# Mutating a minibinder against an MqsR family toxin

The target was an MqsR family toxin from a type II toxin-antitoxin system in Clostridiaceae, or possibly one domain of that protein.

Target sequence: MITGSWIEDPESVEAFLVEMKNRIQDSYENVKIIKRMRSEDKTFNFQVQYGLTHEIICKELLKLDISNYCYTDNDYDSKRGGVVWIFGQTLIYPGIYSYPEVYIKLKLNSKVICLSFHEKEYPLEYPYN

Starting binder, 63 residues: MRRLTPEEREAIRRRAAEVYEEFGLAGLEKFNDNLRRIPRRRGIDPADITLEDFLDYAREHPQ

Predicted complex (target, then binder):
């Protein structure tokens, strides 16, 4: 059976957010931003273009709530499988920077794995907004 | 088109220092390139972006 993305129930999304935030609040070193080995690393390019340091990303992840949730999907890039959680957020930074709407892909293990943090490439839907 | 306030310019320079510390000179150069593009989209005169002295210093003192 072929499975696509799905919407987790609100309790599951809240549980994910609590566990994610606990790890981040314990230490920002618990957030691992995945580096691509290719020259076209969308997250890295987005970070440098908009000045999104590790600390800023950690602080933005702490602001996520259920209204930012988009969907859950299988981790097709992982040999060990697992699930990924997709969120969207519009970041507003004081001064001249207004960040575009951001596509955020997260995986949770003992650490918070940030697989994507870059400008959305297609409309995002927010089932609990 | 409006000009940046002193506070906005200071905030940009602080962020540039953070970008340099974390991503190095190559990151700072990409940040600067994007910074010149964004003000035009927001109606800000890009001539007010004053990172050139920072870039000159960083290029002269590589680490």

The site combined a largely helical stretch of the target, Phe44 to Ile56, with a loop running from Tyr93 to Ser98. The binder met it mainly through its first two helices. All structures and effects described here were model predictions, and none was tested experimentally. Each design was compared with the incumbent, meaning the best design up to that point.

## 1. Arg2→Gln + Leu35→Ala + Arg42→Leu

Following Arg2→Gln + Leu35→Ala + Arg42→Leu, the binder was predicted to bind less tightly than the starting design. Its Leu35, in helix 2, had packed against target Tyr97. Both arginines had grazed target Ile96, with Arg42 also near Ser98. The mutant could not be placed reliably. Shrinking the leucine may have removed useful hydrophobic surface, but the three effects could not be separated.

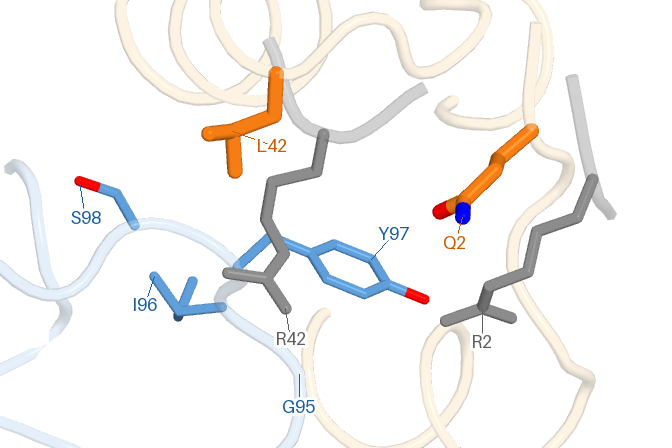
Arg42→Leu and Arg2→Gln near target Ile96 and Ser98, with old side chains in gray, new ones in orange and target residues in blue. In every panel, a dashed line is a polar contact in that particular model; the discussion ignores those that don't recur across predictions.

## 2. Leu35→Glu

The binder was altered by Leu35→Glu alone, and its predicted grip loosened. A greasy side chain against target Tyr97 became a carboxylate, and no dependable binding mode emerged. Partly burying a charge costs it favorable interactions with water, which was a plausible reason. The starting design remained the incumbent.

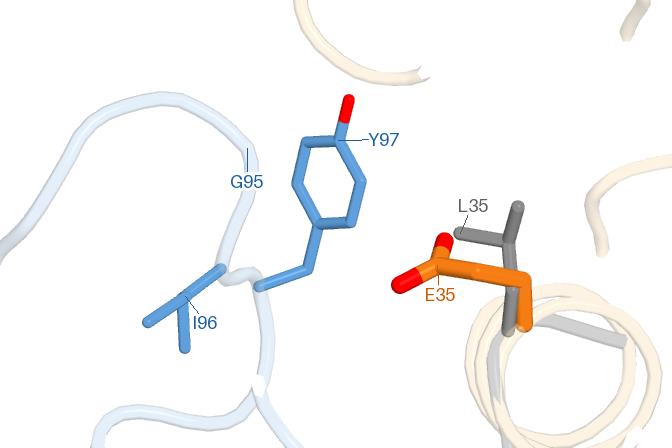
Leu35→Glu beside target Gly95, Ile96 and Tyr97.

## 3. Phe31→Trp

Predicted affinity for the Phe31→Trp variant went up. In helix 2, the phenylalanine had rested on target Tyr50, Gly51 and Tyr97. Tryptophan kept the first two but lost Tyr97, while binder Arg15 stopped packing against Gly51. These changes did not explain the gain, although a broad indole may have better covered the backbone that glycine leaves exposed. This design became the incumbent.

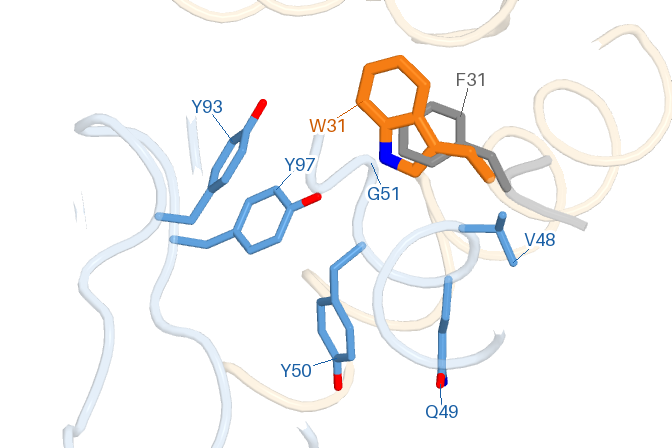
Phe31→Trp with target Tyr50, Gly51 and Tyr97.

## 4. Arg15→Met

With Arg15→Met, the modelled complex seemed much more loosely bound. The binder's Arg15, in helix 1, had lain against target Ile56 and Tyr93, whereas the mutant had no trustworthy pose. Methionine resembles arginine's flexible stalk but lacks its charged, hydrogen-bonding tip, suggesting that the tip mattered. Arginine was retained.

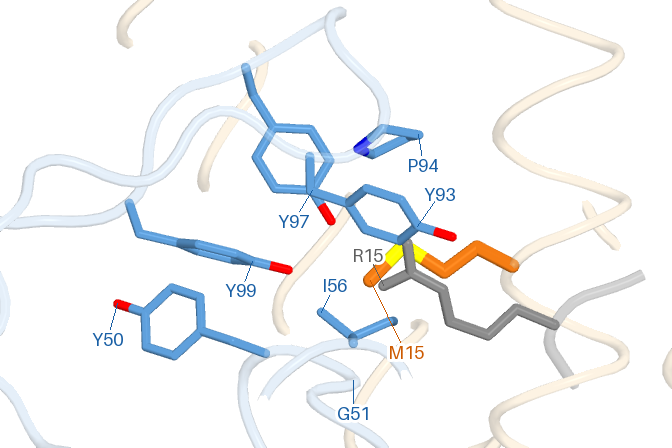
Arg15→Met near target Gly51, Ile56 and Tyr93.

## 5. Val19→Ile

The next change was Val19→Ile, and the predicted outcome was a steep decline in binding. This helix 1 valine had sat against target Gly51, and the mutant's placement was uncertain. Isoleucine adds only one carbon, but a residue pressed against backbone may have no room to grow. Valine stayed.

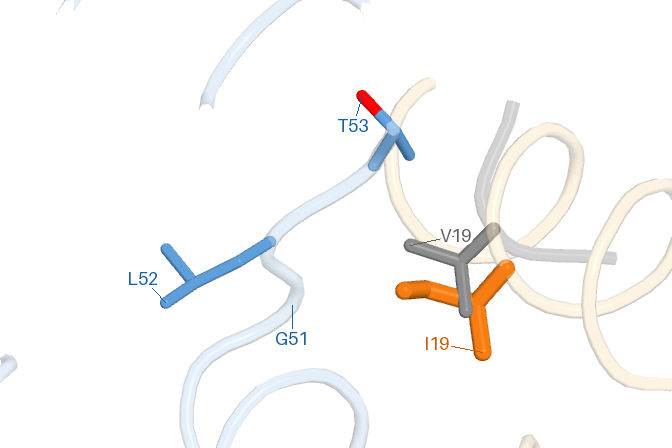
Val19→Ile facing target Gly51, Leu52 and Thr53.

## 6. Glu8→Leu

Introduced into the binder, Glu8→Leu gave a severely compromised predicted affinity. The glutamate, early in helix 1, had only brushed target Gly95 and Ile96. Leucine might seem a natural partner for isoleucine, yet the model found no convincing complex. Such marginal contacts did not account for so large a loss, and the mutation was dropped.

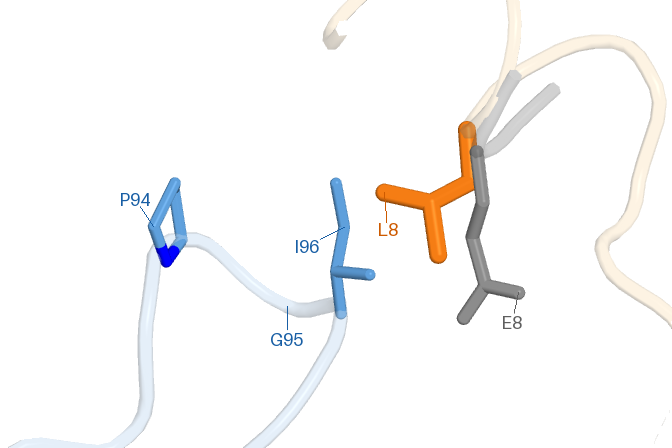
Glu8→Leu near target Pro94, Gly95 and Ile96, with the variant laid onto the earlier design's pose.

## 7. Pro39→Ala

Following Pro39→Ala, the binder was expected to bind more tightly. Neither residue made a consistent contact with the target, so any benefit was probably indirect. Position 39 lay in helix 2, where proline cannot donate a backbone hydrogen bond and alanine fits well. A more regular helix may have supported its neighbor Ile38 against target Tyr50 and Tyr97. The incumbent now carried Trp31 and Ala39.

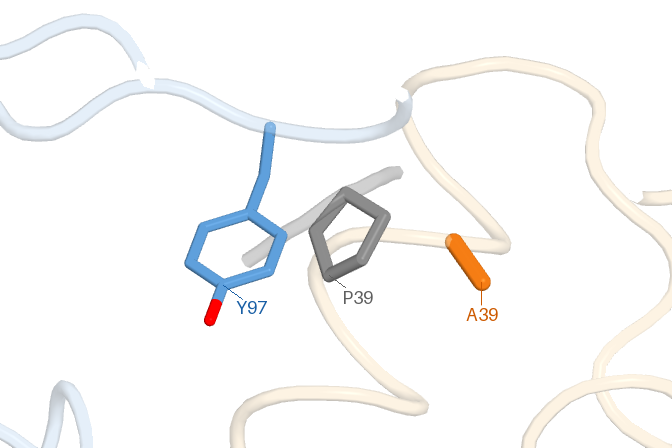
Pro39→Ala with target Tyr97.

## 8. Arg15→Phe + Gly27→Ala

The binder was altered by Arg15→Phe + Gly27→Ala, and its computed grip loosened sharply. In this incumbent, Arg15 had hydrogen-bonded to the target's Tyr50 and Gly51 backbone and to Tyr97, besides packing on Ile56. Binder Gly27, in helix 2, had just reached target Val48. The mutant lacked a reliable pose. Phenylalanine could not supply those hydrogen bonds, though the added methyl at position 27 might also have contributed. Both mutations were discarded.

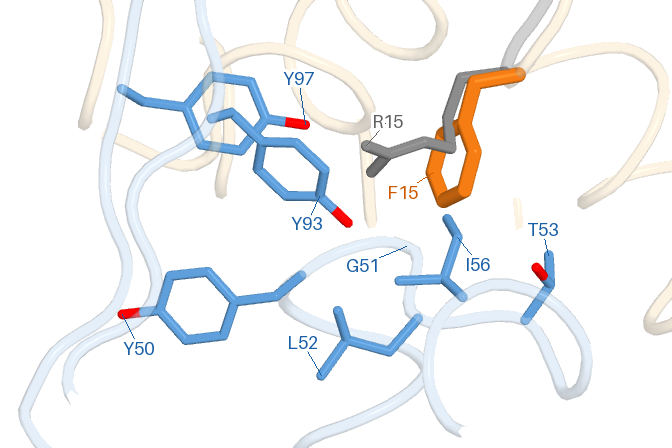
Arg15→Phe near target Tyr50, Gly51, Ile56 and Tyr97, with the variant laid onto the earlier design's pose.

## 9. Arg2→Met + Arg15→Val + Ile38→Leu

Predicted affinity for the Arg2→Met + Arg15→Val + Ile38→Leu variant fell a long way. Binder Val15 still touched target Ile56 but made none of arginine's hydrogen bonds. Leu38 kept target Tyr97 and lost Tyr50, while Met2, in the opening loop, gave up a faint contact with Ile96.

Elsewhere, binder Phe23 lost target Leu52. New hydrogen bonds, from binder Glu18 to target Thr53 and from binder Arg42 to the Tyr97 backbone, apparently did not compensate. Losing Arg15 was a likely but unisolated cause, and the incumbent stood.

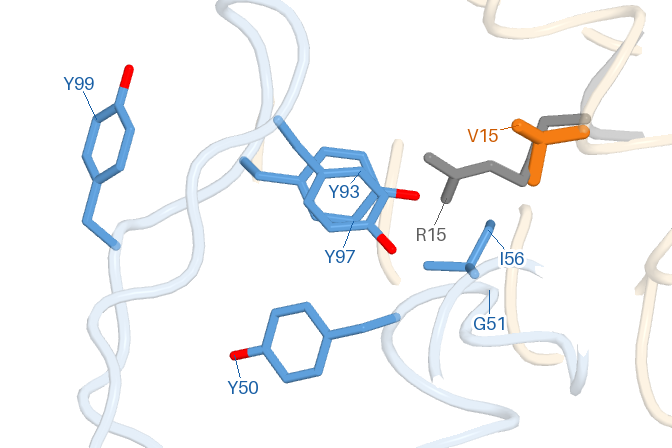
Arg15→Val among target Tyr50, Gly51, Ile56 and Tyr97.

## 10. Arg15→Ile

With Arg15→Ile alone, the predicted complex seemed far more loosely bound. Isoleucine packed against target Ile56 and Tyr93, but the hydrogen bonds to Tyr97 and the Tyr50 and Gly51 backbone disappeared. This suggested that hydrophobic contact could not replace arginine's long polar reach, so the mutation was not kept.

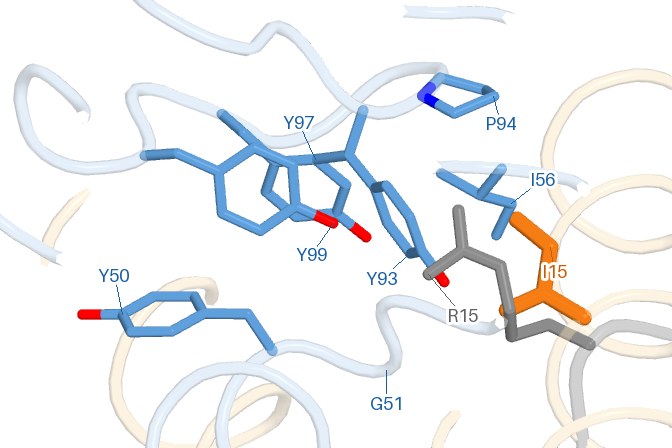
Arg15→Ile with target Tyr50, Gly51, Ile56, Tyr93 and Tyr97.

## 11. Leu4→Ala

Another change was Leu4→Ala, for which the computed outcome was a large decline in binding. From the binder's opening loop, Leu4 had packed against target Ile96. With alanine, no pose was well supported. A lone methyl was probably too short to shield that hydrophobic side chain, and leucine remained.

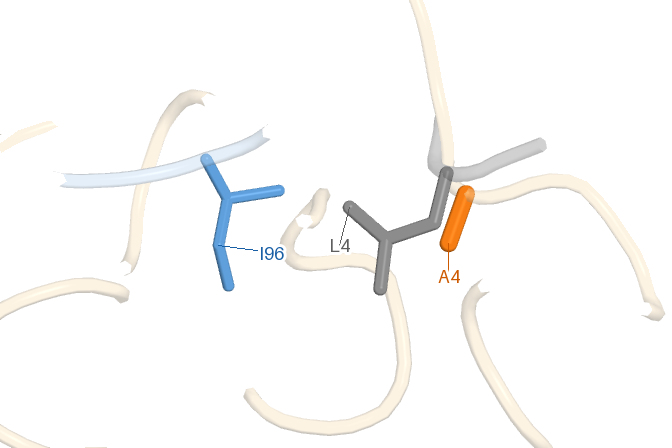
Leu4→Ala beside target Ile96, with the variant laid onto the earlier design's pose.

## 12. Glu18→Arg + Lys30→Arg + Arg42→Gln

Introduced together, Glu18→Arg + Lys30→Arg + Arg42→Gln gave an improved predicted affinity. In helix 1, Glu18 had scarcely reached target Thr53, whereas Arg18 formed a salt bridge with target Glu55. In helix 2, Arg30 preserved lysine's packing on target Val48 and added a hydrogen bond to Asn45. Gln42 traded a hydrogen bond with target Ser98 for packing on Ile96.

Turning a negative charge positive near Glu55 made chemical sense, but no mutation could be credited individually. All three entered the incumbent.

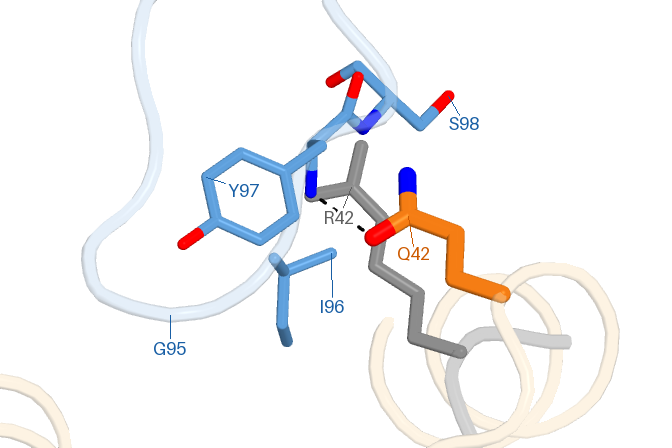
Arg42→Gln beside target Ile96, Tyr97 and Ser98.

## 13. Val19→Gln

Following Val19→Gln, the binder was predicted to bind much less tightly. Valine's contact with target Gly51 vanished, and glutamine found no steady partner. Binder Phe23, one helical turn away, also lost target Leu52 and Thr53. Since both nonpolar isoleucine and polar glutamine fared badly, their greater size seemed the simplest shared explanation. The incumbent was unchanged.

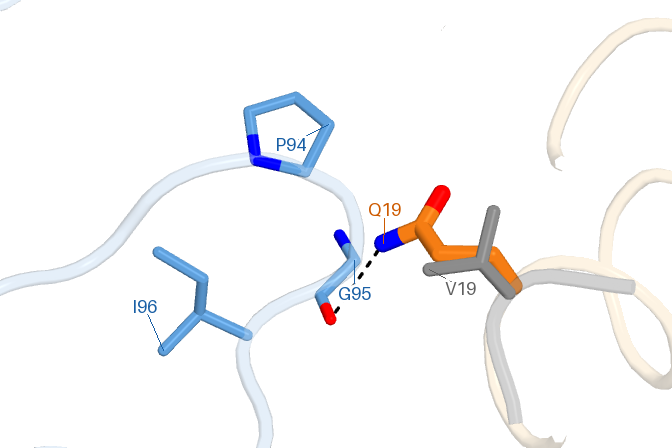
Val19→Gln with target Pro94, Gly95 and Ile96 drawn, and the old binder laid onto the new pose.

## 14. Leu35→Glu

The binder was again altered by Leu35→Glu, now in the updated incumbent, and its modelled grip loosened. Leucine had been packing against target Ile96. Glutamate instead lay against Tyr97 and Tyr99, hydrogen-bonding to the latter.

Binder Glu8 gained packing on target Ile96, and binder Ile38 on Tyr97 and Tyr99. However, binder Arg30 lost its bond to target Asn45, and Gln42 lost Ile96. The new contacts apparently did not repay placing a charge beside this hydrophobic loop. Leucine was kept.

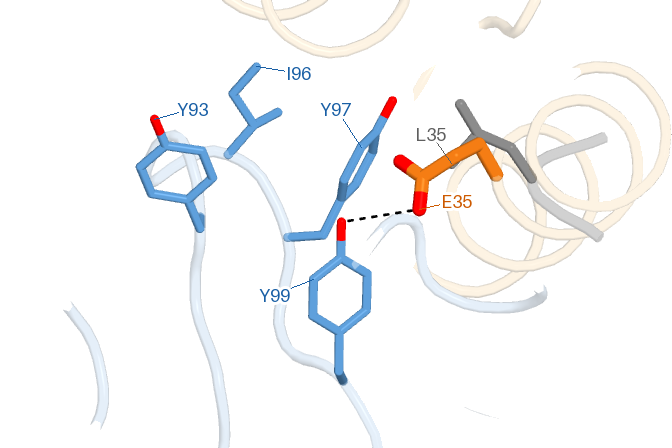
Leu35→Glu among target Ile96, Tyr97 and Tyr99.

## 15. Arg15→Glu

Predicted affinity for the Arg15→Glu variant dropped steeply. In this incumbent, Arg15's only steady contact was with target Ile56, yet the charge-reversed binder could not be docked with confidence. Every replacement had removed the positive guanidinium group, which implied a role for it, although its hydrogen bonds varied between models. Arginine stayed again.

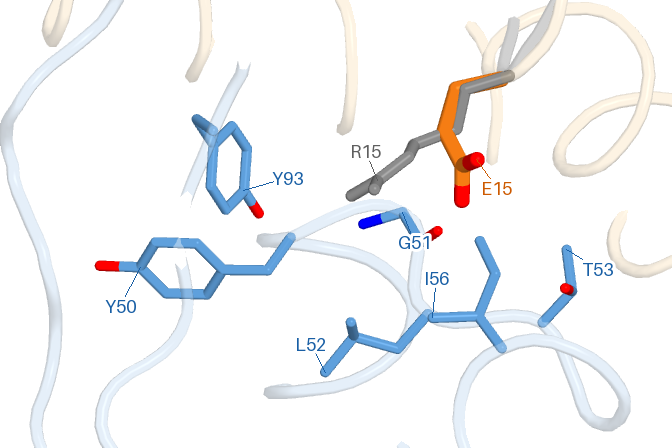
Arg15→Glu near target Gly51, Ile56 and Tyr93, with the variant laid onto the earlier design's pose.

## 16. Ala11→Leu + Phe54→Leu

With Ala11→Leu + Phe54→Leu, the computed complex seemed more tightly bound. In helix 1, Ala11 had made no steady target contact, and leucine only grazed target Gly95. Binder position 54, in helix 3, had no consistent target contact either way. The interface offered little explanation, and packing within the binder may have contributed. Both mutations were carried forward.

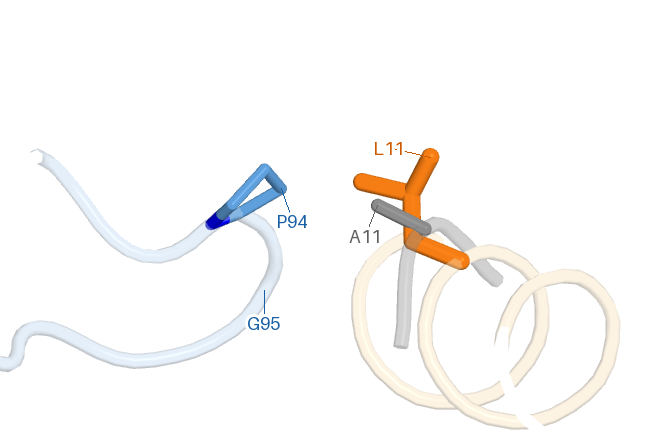
Ala11→Leu near target Pro94 and Gly95.

## The resulting binder

Design 16 was the best overall, with a confidently modelled interface and a far better predicted outcome than the start. It carried Ala11→Leu + Glu18→Arg + Lys30→Arg + Phe31→Trp + Pro39→Ala + Arg42→Gln + Phe54→Leu.

Final sequence: MRRLTPEERELIRRRAARVYEEFGLAGLERWNDNLRRIARRQGIDPADITLEDLLDYAREHPQ

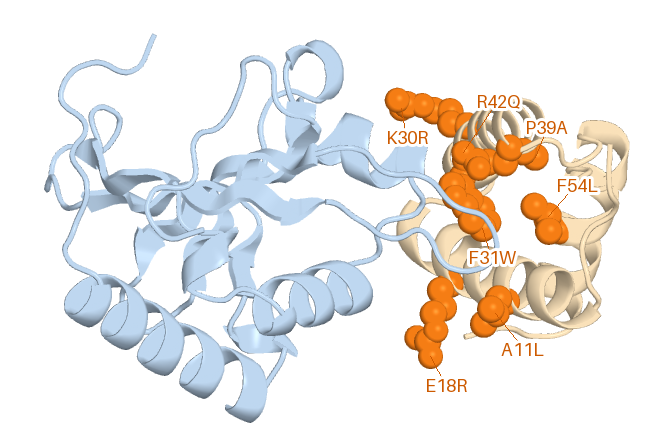
The final complex, with the target pale blue, the binder pale orange and side chains that differ from the start shown as orange spheres.

## What this target wanted from a binder

Around target Tyr50 and Gly51, the predictions favored a close fit, with compact Val19 and broad, aromatic Trp31 from the binder. Beside Ile56, they strongly preferred binder Arg15 to every replacement tried. At target Ile96 and Tyr97, they favored hydrophobic cover from binder Leu4 and Leu35, accompanied by Ile38 and Ile44.

The binder's aromatic Phe23 lay across target Phe44, Gln47, Val48, Leu52 and Thr53, while its polar Glu22 and Asn34 hydrogen-bonded to the His54 and Gln49 backbone, respectively. These three were never mutated, so their requirements remained untested. Binder Arg18, paired with target Glu55, and Arg30, against Val48, were favored only as part of a combination.

In the binder, the predictions argued against replacing Arg15, enlarging Val19, trimming Leu4, putting an acid at position 35 or swapping Glu8 for leucine. They also favored alanine over proline at position 39, probably for a better-formed helix behind the interface.